Editing an antibody Fv against a cyanobacterial MerR family regulator

The target is a MerR family transcriptional regulator from Cyanophyceae, possibly a single domain of it.

Target sequence: MVTTEMKGLLKIGEVAAVSHLPIKTIRYYEEIGLLTPAVRRSEANYRLFEPNVLGRLAFIKRSQSLGLSLREIQEILAVHDQGQLPCDDVKQNLQQKVQ

Starting Fv: VH: QVQLVQSGAEVKKPGASVKVSCKASGYTLTGPFWSWVRQAPGQGLEWMGVILASRRTQYAQKLQGRVTMTTDTSTSTAYMELRSLRSDDTAVYYCARLYFNYFHVWGQGTTVTVSS VL: DIQMTQSPSSLSASVGDRVTITCRASEDVYIVLSWYQQKPGKAPKLLIYAASFSATGVPSRFSGSGSGTDFTLTISSLQPEDFATYYCQQDKDPSTFGQGTKLEIK

A model of the two together, with the target as the first chain:
């Protein structure tokens, strides 16, 4: 059995409720790769999210309110995820999670 | 590991401007966010603003119009300029680098004293 | 702006005590909340991010909890080096800090 530790992971409906974003918006962000580091799949192949996705979504919402396009936000997140050489806590959180 | 080294202490008169620099070193930092936080003597931390990569800024409402934050990515240096200084701008000014929404790495602080 | 209110403003405690500091947001900040420790003359140090995740190198006696508007920092067994001022910070939009909680040795 491929076991992703399910404790602490959020379903898309829970993410939508807390972030105040429609489920379709969160699904779209995942589909275009904005959320990739925080996304996992359940054994039934539906989306599960690391809790830190909520901070990532808050960043996306703030950036859009400041006039950034989703493409600009993708570029910023790509640099952030890759060019932020691992601070130990970020690297540990991302690398220790089973996908 | 990342280190943030800020410019030295400044003494200014009311009405002047101050520009504090913050240079990142250590690992390569190609685009994370910079934020500035100040602390008046004996007081708590006060967020001043953030600069997102490539020039988008958000400033604390009370500082809007008096503050400008910029970066120079070729030198991994951030700048904060505060204009029309008043005595209640006397504080230690910190730069910080963010991982998303939290202040992971802080500079050592720059003391700015505004006195007549 | 979102106001962050810490309780208590100051606290005296002994080495070995369990200490709890609370932080309340004036509106929902999800889990976009961090805790910082600051010693006199030093820059703040990140302890907890995303309400409950420990920063690298932070002793396990520090833990965070909460979501929405009510958050707690707990030190399970106070050590001499833990006497400092503690700040919560939300960064949903725009960022704000709590007023601080000064933790003193009894």
């Amino acid at each position: 059995m491929v076991t992703t530790e399910m404790k602490g992971l959020l379903k898309i409906g829970e993410v939508a409720a807390v972030s105040h974003l429609p489920i379709k918006t969160i699904r779209y962000y995942e589909e275009i790769g904005l959320l990739t580091p925080a996304v996992r799949r359940s054994e039934a192949n539906y989306r599960l999210f690391e809790p830190n996705v909520l901070g990532r979504l808050a960043f996306i919402k703030r950036s859009q309110s400041l006039g950034l396009s989703l493409r600009e936000i993708q570029e910023i997140l790509a640099v952030h995820d890759q060019g932020q050489l691992p601070c130990d806590d970020v690297k540990q959180n991302l690398q220790q999670k089973v996908q | 590991q990342v280190q943030l080294v800020q410019s030295g202490a400044e003494v200014k008169k009311p009405g002047a401007s101050v520009k504090v620099s913050c240079k990142a070193s250590g690992y390569t930092l190609t685009g994370p966010f910079w934020s500035w936080v100040r602390q008046a003597p004996g007081q708590g931390l006060e967020w001043m603003g953030v600069i997102l990569a490539s020039r988008r800024t958000q400033y604390a409402q009370k500082l809007q119009g008096r503050v400008t934050m910029t970066t120079d990515t070729s030198t991994s240096t951030a700048y904060m300029e505060l204009r029309s200084l008043r005595s209640d701008d006397t504080a230690v000014y910190y730069c910080a680098r963010l991982y998303f929404n939290y202040f992971h790495v802080w500079g050592q602080g720059t003391t700015v004293t505004v006195s007549s | 702006d979102i106001q962050m209110t810490q309780s208590p403003s100051s606290l005296s405690a002994s080495v070995g005590d369990r200490v709890t500091i609370t932080c309340r947001a004036s509106e929902d900040v999800y889990i976009v909340l961090s805790w910082y420790q600051q010693k006199p003359g030093k820059a703040p140090k990140l302890l907890i991010y995303a309400a409950s995740f420990s920063a690298t190198g932070v002793p396990s006696r520090f833990s965070g909890s909460g979501s929405g508007t009510d958050f707690t920092l707990t030190i399970s067994s106070l050590q001499p080096e833990d006497f400092a001022t503690y700040y919560c910070q939300q960064d949903k939009d725009p960022s704000t800090f709590g007023q601080g909680t000064k933790l003193e040795i009894k």

All structures and binding effects here are computed by a model, not measured. Residues are numbered sequentially along each chain, not by an antibody scheme.

The starting Fv sits on a mostly helical surface. Heavy-chain Phe100 lies against target Arg56, Phe59, Leu77 and His80, while heavy-chain Phe33 also meets Phe59 and heavy-chain Tyr99 meets His80. Heavy-chain Leu52 and Arg56 cover the target's loop at Leu68. Light-chain Tyr30 and Ile31 rest on target Val18, Ser19, Pro51 and Leu54, and light-chain Asp91 forms a salt bridge with target Arg62. Each mutant is built on and compared with the reference, the best design so far, which is initially this Fv.

1. The first mutant is heavy-chain Y27F + T30R + light-chain F53R. Heavy-chain Tyr27 and Thr30 have no stable target contact, and light-chain Phe53 grazes target Asn93. Predicted affinity is essentially unchanged, so the reference stays. Heavy-chain Arg30 forms a salt bridge with target Glu75, and light-chain Arg53 hydrogen-bonds to the backbone of target His80. However, the pose shifts and heavy-chain Phe33 and Tyr99 lose their packing, which may cancel the gains.

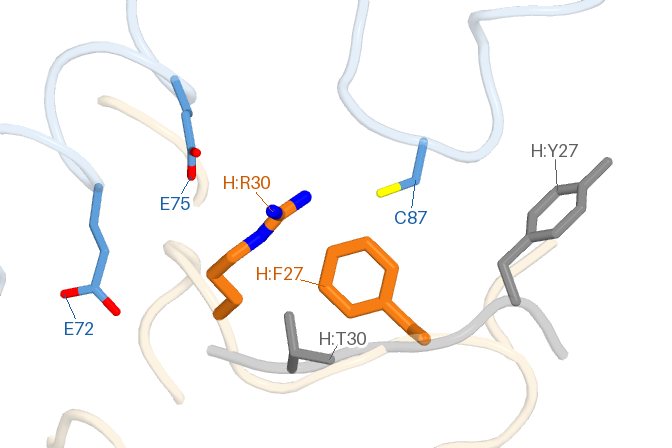
Heavy-chain T30R and Y27F near target Glu72, Glu75 and Cys87, with the old binder overlaid on the new pose; old side chains are gray, new ones orange and target residues blue. These views use one predicted model apiece and draw its polar contacts as dashes; only those that persist from model to model count as bonds in the text.

2. Heavy-chain A53S + F100W changes an alanine with no lasting contact and the CDR-H3 phenylalanine that lies against target Arg56, Phe59, Leu77 and His80. The pair is predicted to destabilize the complex. The model cannot place this mutant reliably, so there are no contacts to interpret. Tryptophan may be too bulky here, though it is not tested alone.

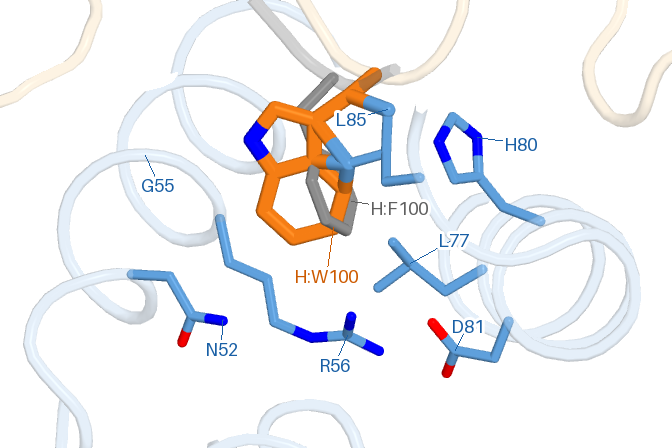
Heavy-chain F100W with target Arg56, Leu77, His80 and neighbors.

3. Next comes heavy-chain Y99N + N101T + light-chain F53Y. Heavy-chain Tyr99 rests on target His80, heavy-chain Asn101 skims target Gly55, Arg56 and Phe59, and light-chain Phe53 grazes target Asn93. The mutant is level with the reference by the score and is not kept. In a shifted pose, the new heavy-chain residues make only faint contact. Light-chain Tyr53 reaches target Pro51 while light-chain Tyr30 leaves target Val18 and Ser19, apparently an even trade.

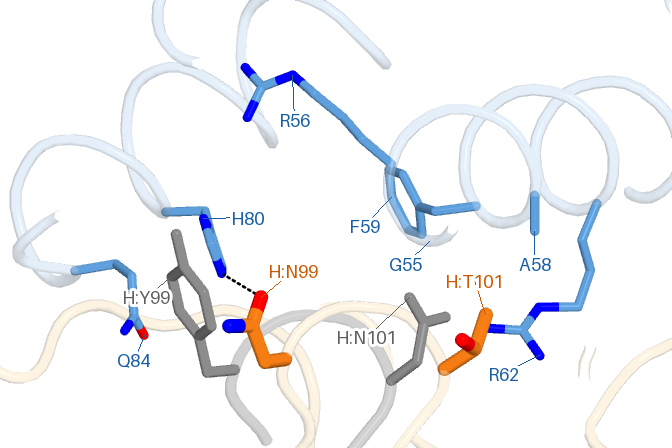
Heavy-chain Y99N and N101T near target Gly55, Ala58, His80 and Gln84.

4. Heavy-chain Y27A + N101D + light-chain D91N alters the noncontacting heavy-chain Tyr27, the lightly touching heavy-chain Asn101, and the light-chain aspartate paired with target Arg62. Predicted binding is weaker, and no dependable pose emerges. Asparagine keeps the shape of aspartate without its charge, so loss of the salt bridge is a plausible cause, although either heavy-chain edit could contribute.

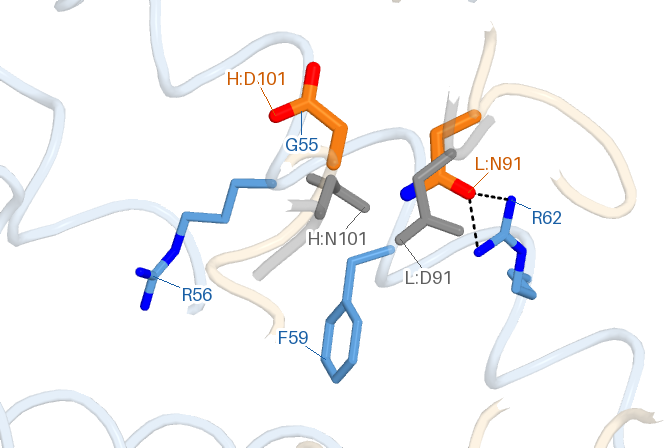
Heavy-chain N101D and light-chain D91N with target Gly55, Arg56, Phe59 and Arg62.

5. In heavy-chain P32Y + F100L + H104D, Pro32 and His104 start without stable contacts, while Phe100 lies against target Arg56, Phe59, Leu77 and His80. Predicted affinity rises, and this mutant becomes the reference. The pose shifts, and heavy-chain Tyr32 packs against target Val79 and His80 and hydrogen-bonds to the backbone of target Leu85. Heavy-chain Leu100 retains target Phe59 and His80, bonding to the latter through its own backbone. Heavy-chain Asp104 only brushes target Gln84, but heavy-chain Arg97 now hydrogen-bonds to it. The tyrosine's added surface and the smaller leucine may allow a closer fit, though their shares cannot be separated.

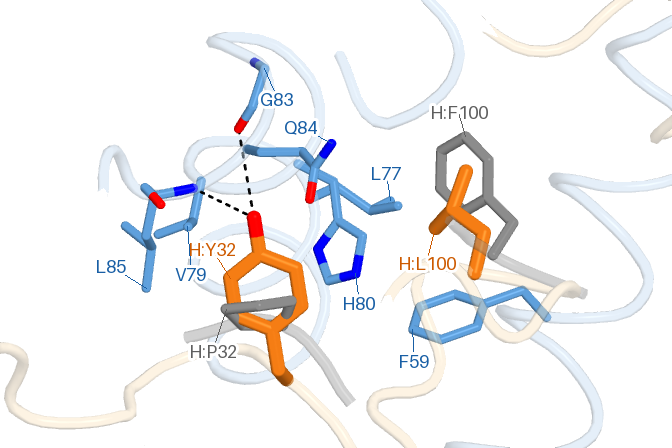
Heavy-chain F100L and P32Y with target Phe59, Val79, His80 and Leu85.

6. Heavy-chain L100I + N101Y + light-chain V32L follows. Heavy-chain Leu100 contacts target Phe59 and His80, heavy-chain Asn101 rests on target Gly55, and light-chain Val32 skims target Leu54, Gly55 and Ala58. The result is inferior by the score. Heavy-chain Ile100 keeps target Phe59 but loses His80, the other new residues both meet target Gly55, and heavy-chain Arg97 leaves target Gln84. Isoleucine branches closer to the backbone than leucine, which may suit this spot less well.

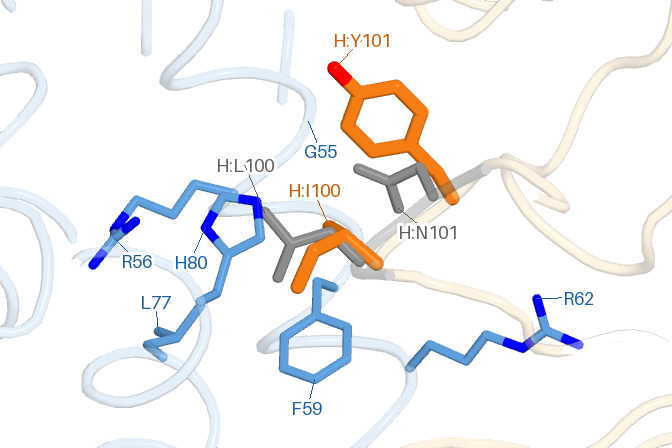
Heavy-chain L100I and N101Y with target Gly55, Phe59 and His80.

7. Heavy-chain Q58Y + light-chain D91Q replaces a glutamine that grazes target Arg62 and Leu66 and the aspartate salt-bridged to that arginine. Predicted affinity falls sharply, and the pose is too uncertain to read. As in mutant 4, a neutral amide replaces the acid, suggesting that the charge matters. The added tyrosine could also be responsible.

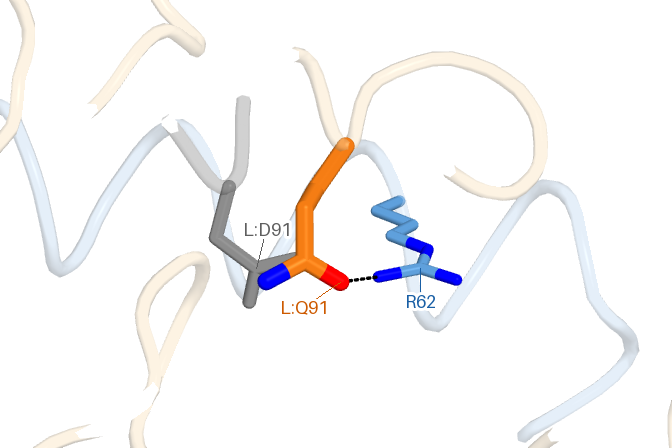
Light-chain D91Q beside target Arg62.

8. With heavy-chain L52F + L98Y, aromatic rings replace Leu52, which contacts target Leu68, and Leu98, which skims target Arg62 and His80. These edits are predicted to destabilize the complex. Heavy-chain Phe52 meets target Leu66 instead, and heavy-chain Tyr98 lies on target Phe59 and hydrogen-bonds to target Arg62. Yet the pose shifts and heavy-chain Tyr32 loses target Val79 and His80. The extra bulk seems to gain local contacts at the expense of the overall fit.

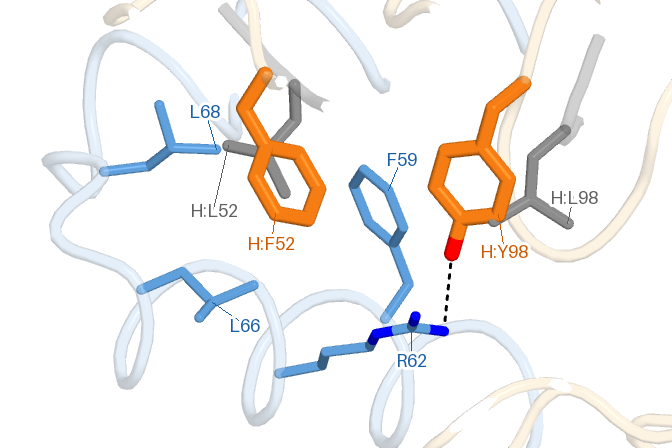
Heavy-chain L52F and L98Y with target Phe59, Arg62, Leu66 and Leu68.

9. Heavy-chain G31S + light-chain V32I enlarges two residues in faint contact, the glycine with target Ile76 and His80 and the valine with target Leu54, Gly55 and Ala58. Predicted binding is about as strong as before, and the reference stands. Heavy-chain Ser31 meets target Val79 and makes a backbone hydrogen bond to target His80, while light-chain Ile32 reaches target Ala58. Heavy-chain Arg97 loses target Gln84, perhaps offsetting these additions.

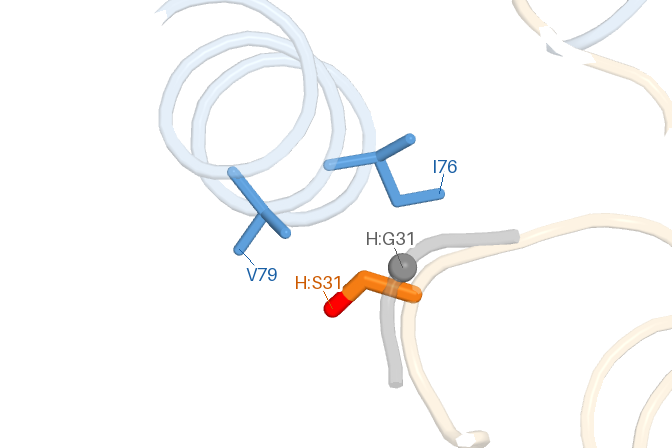
Heavy-chain G31S near target Ile76 and Val79, with the old binder overlaid on the new pose.

10. The edits are heavy-chain Y99H + light-chain I31N. The tyrosine rests on target His80 and hydrogen-bonds to its backbone, and the isoleucine covers target Pro51, Asn52 and Leu54. Together they are predicted to stabilize the complex, and both carry forward. Heavy-chain His99 lies against target His80 and Gly83. Light-chain Asn31 keeps target Leu54 and hydrogen-bonds to the backbone of target Pro51, which an isoleucine side chain cannot do. Light-chain Asp93 also gains a salt bridge with target Arg62. These polar contacts may explain the gain, which comes even though heavy-chain Arg97 leaves target Gln84.

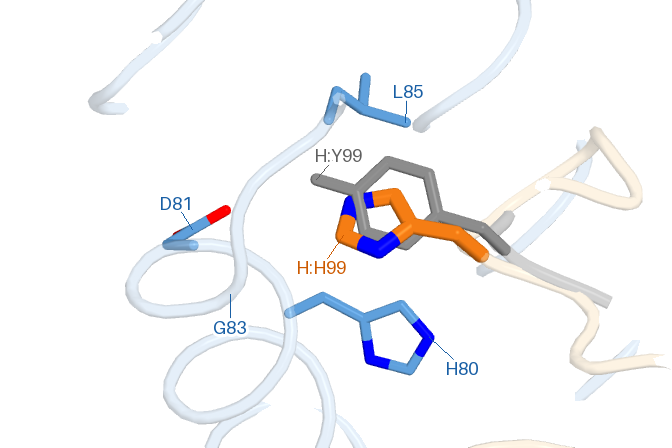
Heavy-chain Y99H with target His80, Asp81, Gly83 and Leu85.

11. Heavy-chain Y102W + light-chain K92L changes a tyrosine with no stable contact and a lysine that just reaches target Ala58. Predicted binding is weaker. Neither replacement adds a contact, and the salt bridge from neighboring light-chain Asp93 to target Arg62 disappears. Any cost therefore seems indirect.

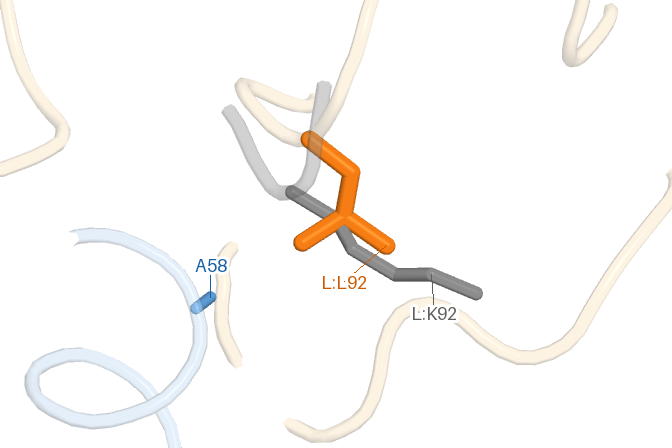
Light-chain K92L beside target Ala58.

12. Heavy-chain R56F + light-chain Y30W edits both flanks of the interface. The arginine lies along target Leu66, Gly67 and Leu68 and hydrogen-bonds to the Leu66 backbone, while the tyrosine covers target Val18, Ser19 and Leu54. This mutant is superior by the score and becomes the reference. Heavy-chain Phe56 gives up the hydrogen bond but stays on target Gly67 and Leu68. Light-chain Trp30 keeps the tyrosine's partners, extends to target Ala58 and hydrogen-bonds to the backbone of target Val18. Both patches are largely nonpolar, so broad rings probably suit them, though neither edit is isolated.

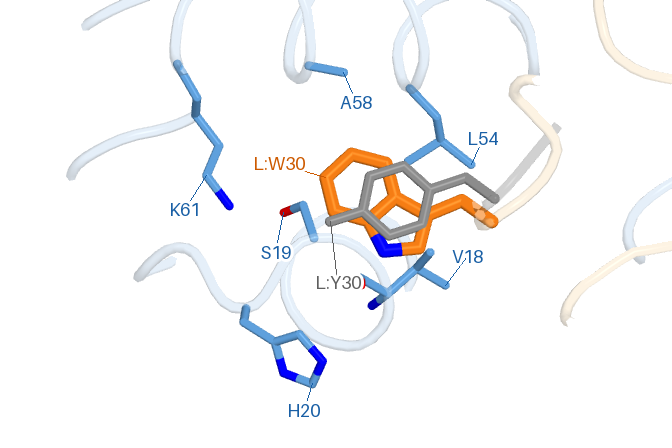
Light-chain Y30W with target Val18, Ser19, Leu54 and Ala58.

13. In heavy-chain N101T + Y102W, Asn101 starts against target Gly55, hydrogen-bonded to its backbone, and Tyr102 has no lasting contact. Predicted affinity holds steady, and the edits are not kept. Heavy-chain Thr101 preserves the packing without the hydrogen bond, and heavy-chain Trp102 finds no stable partner. That bond appears dispensable, at least in this combination.

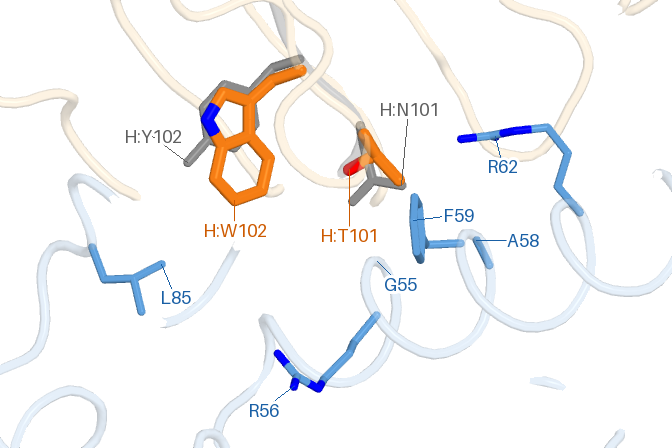
Heavy-chain N101T and Y102W near target Gly55, Phe59 and Leu85.

14. Heavy-chain F56R + light-chain W30G + K92L replaces the phenylalanine on target Gly67 and Leu68, the tryptophan spanning target Val18, Ser19, Leu54 and Ala58, and the lysine grazing Ala58. Predicted binding is much weaker. Heavy-chain Arg56 hydrogen-bonds to the backbone of target Leu66 and Gly67, but light-chain Gly30 and Leu92 make only slight contact. The pose shifts, and heavy-chain Tyr32 leaves target Val79. Since the arginine served in earlier references, stripping away the tryptophan's large surface is the likeliest main cause.

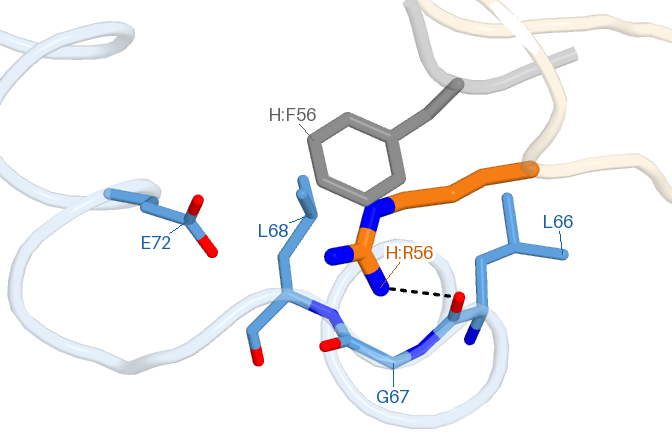
Heavy-chain F56R with target Leu66, Gly67, Leu68 and Glu72.

15. Heavy-chain L52N + L100F alters Leu52, now without a stable contact, and Leu100, which sits on target Phe59 and His80. Predicted affinity falls. Heavy-chain Asn52 brushes target Leu68, heavy-chain Phe100 adds target Leu77, and heavy-chain His99 gains a hydrogen bond to the backbone of target His80. These contacts do not account for the drop, and either edit could be the cause.

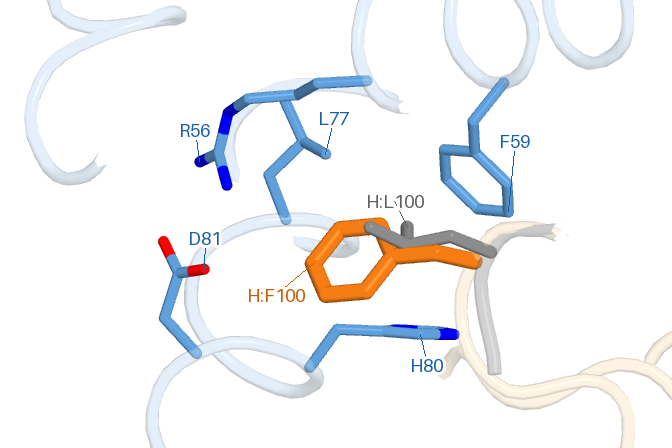
Heavy-chain L100F with target Phe59, Leu77 and His80.

16. Heavy-chain F33W + light-chain K92F puts larger rings in place of the phenylalanine on target Phe59 and the lysine near target Ala58. The mutant is inferior by the score. Heavy-chain Trp33 adds target Leu66, and light-chain Phe92 settles on target Ala58. As the pose shifts, however, heavy-chain Tyr32 loses target Val79 and light-chain Val32 loses target Gly55. As in mutant 8, added bulk may displace contacts elsewhere.

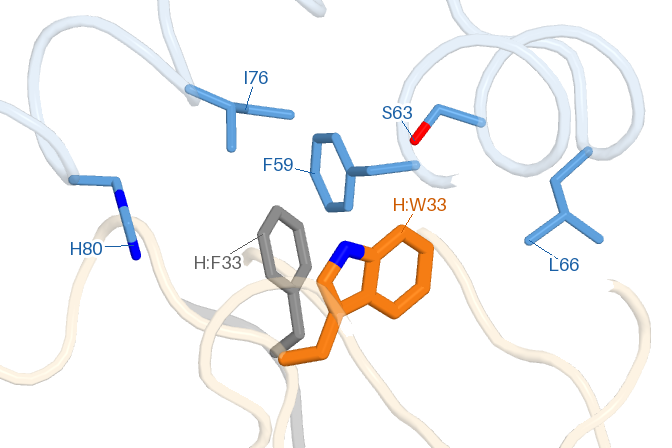
Heavy-chain F33W with target Phe59, Leu66 and Ile76.

17. Heavy-chain N101S + D104E shortens the asparagine that rests on and hydrogen-bonds to target Gly55, and lengthens an aspartate with no stable contact. The pair is predicted to destabilize the complex strongly. Heavy-chain Ser101 hardly reaches target Gly55, heavy-chain Glu104 has no steady partner, and the shifted pose separates heavy-chain Tyr32 from target Val79, though some packing appears elsewhere. Mutant 13 also lacks the hydrogen bond, so lost packing or an altered CDR-H3 shape is a more plausible explanation.

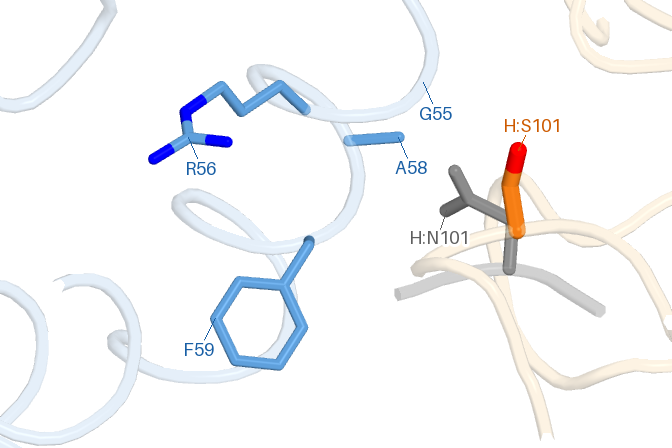
Heavy-chain N101S with target Gly55, Arg56, Ala58 and Phe59.

18. Heavy-chain N101T + Y102W + light-chain K92L combines edits to the asparagine bonded to target Gly55, the noncontacting tyrosine and the lysine grazing target Ala58. Predicted binding is comparable to that of the reference, which is retained. Heavy-chain Thr101 stays on target Gly55, and the other new residues add no contact. In a shifted pose, light-chain Val32 trades target Gly55 for Ala58. Comparison with mutant 13 suggests that light-chain K92L is roughly neutral here, so it cannot simply be blamed for mutant 11.

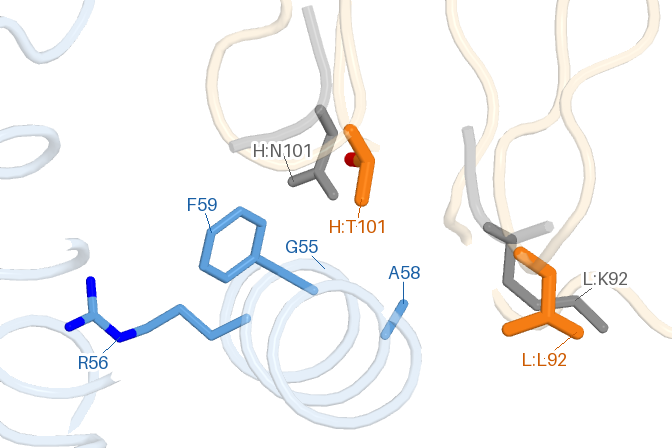
Heavy-chain N101T and light-chain K92L near target Gly55 and Ala58.

The best design overall is mutant 12, carrying heavy-chain P32Y + R56F + Y99H + F100L + H104D and light-chain Y30W + I31N. Its predicted binding is much stronger than that of the starting Fv, and its interface is modelled with confidence.

Final Fv: VH: QVQLVQSGAEVKKPGASVKVSCKASGYTLTGYFWSWVRQAPGQGLEWMGVILASRFTQYAQKLQGRVTMTTDTSTSTAYMELRSLRSDDTAVYYCARLHLNYFDVWGQGTTVTVSS VL: DIQMTQSPSSLSASVGDRVTITCRASEDVWNVLSWYQQKPGKAPKLLIYAASFSATGVPSRFSGSGSGTDFTLTISSLQPEDFATYYCQQDKDPSTFGQGTKLEIK

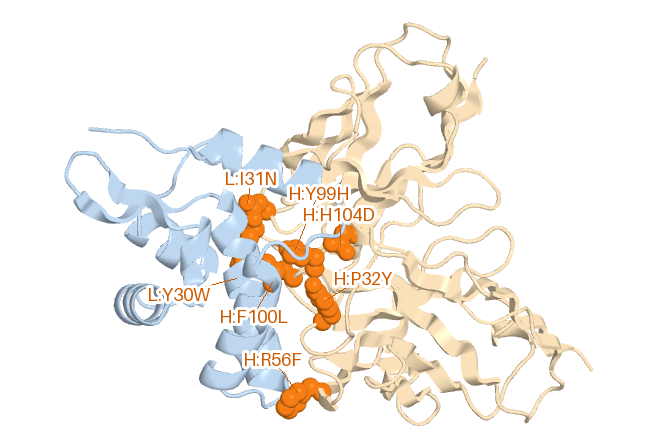
The final complex, with the target pale blue, the binder pale orange and side chains that differ from the start shown as orange spheres.

For this target, the predictions favor a moderately sized nonpolar center: heavy-chain Phe33 and Leu100 on target Phe59, with Leu100 and heavy-chain His99 against target His80. Around it they favor aromatic rings, with heavy-chain Tyr32 on target Val79 and Gln84, heavy-chain Phe56 on target Gly67 and Leu68, and light-chain Trp30 across target Val18, Ser19, Leu54 and Ala58. The favored polar partners are light-chain Asp91 for target Arg62, light-chain Asn31 for the backbone of target Pro51, and asparagine or threonine at heavy-chain 101 against target Gly55.

The predictions argue against neutralizing light-chain Asp91, stripping the ring from light-chain 30, shortening heavy-chain 101 to serine, or adding bulk at heavy-chain 33, 52, 98 or 100. These lessons come from combined edits, so each is an inference. New contacts also deserve caution when the pose moves, since several mutants with weaker predicted binding gain them while pulling heavy-chain Tyr32 off target Val79.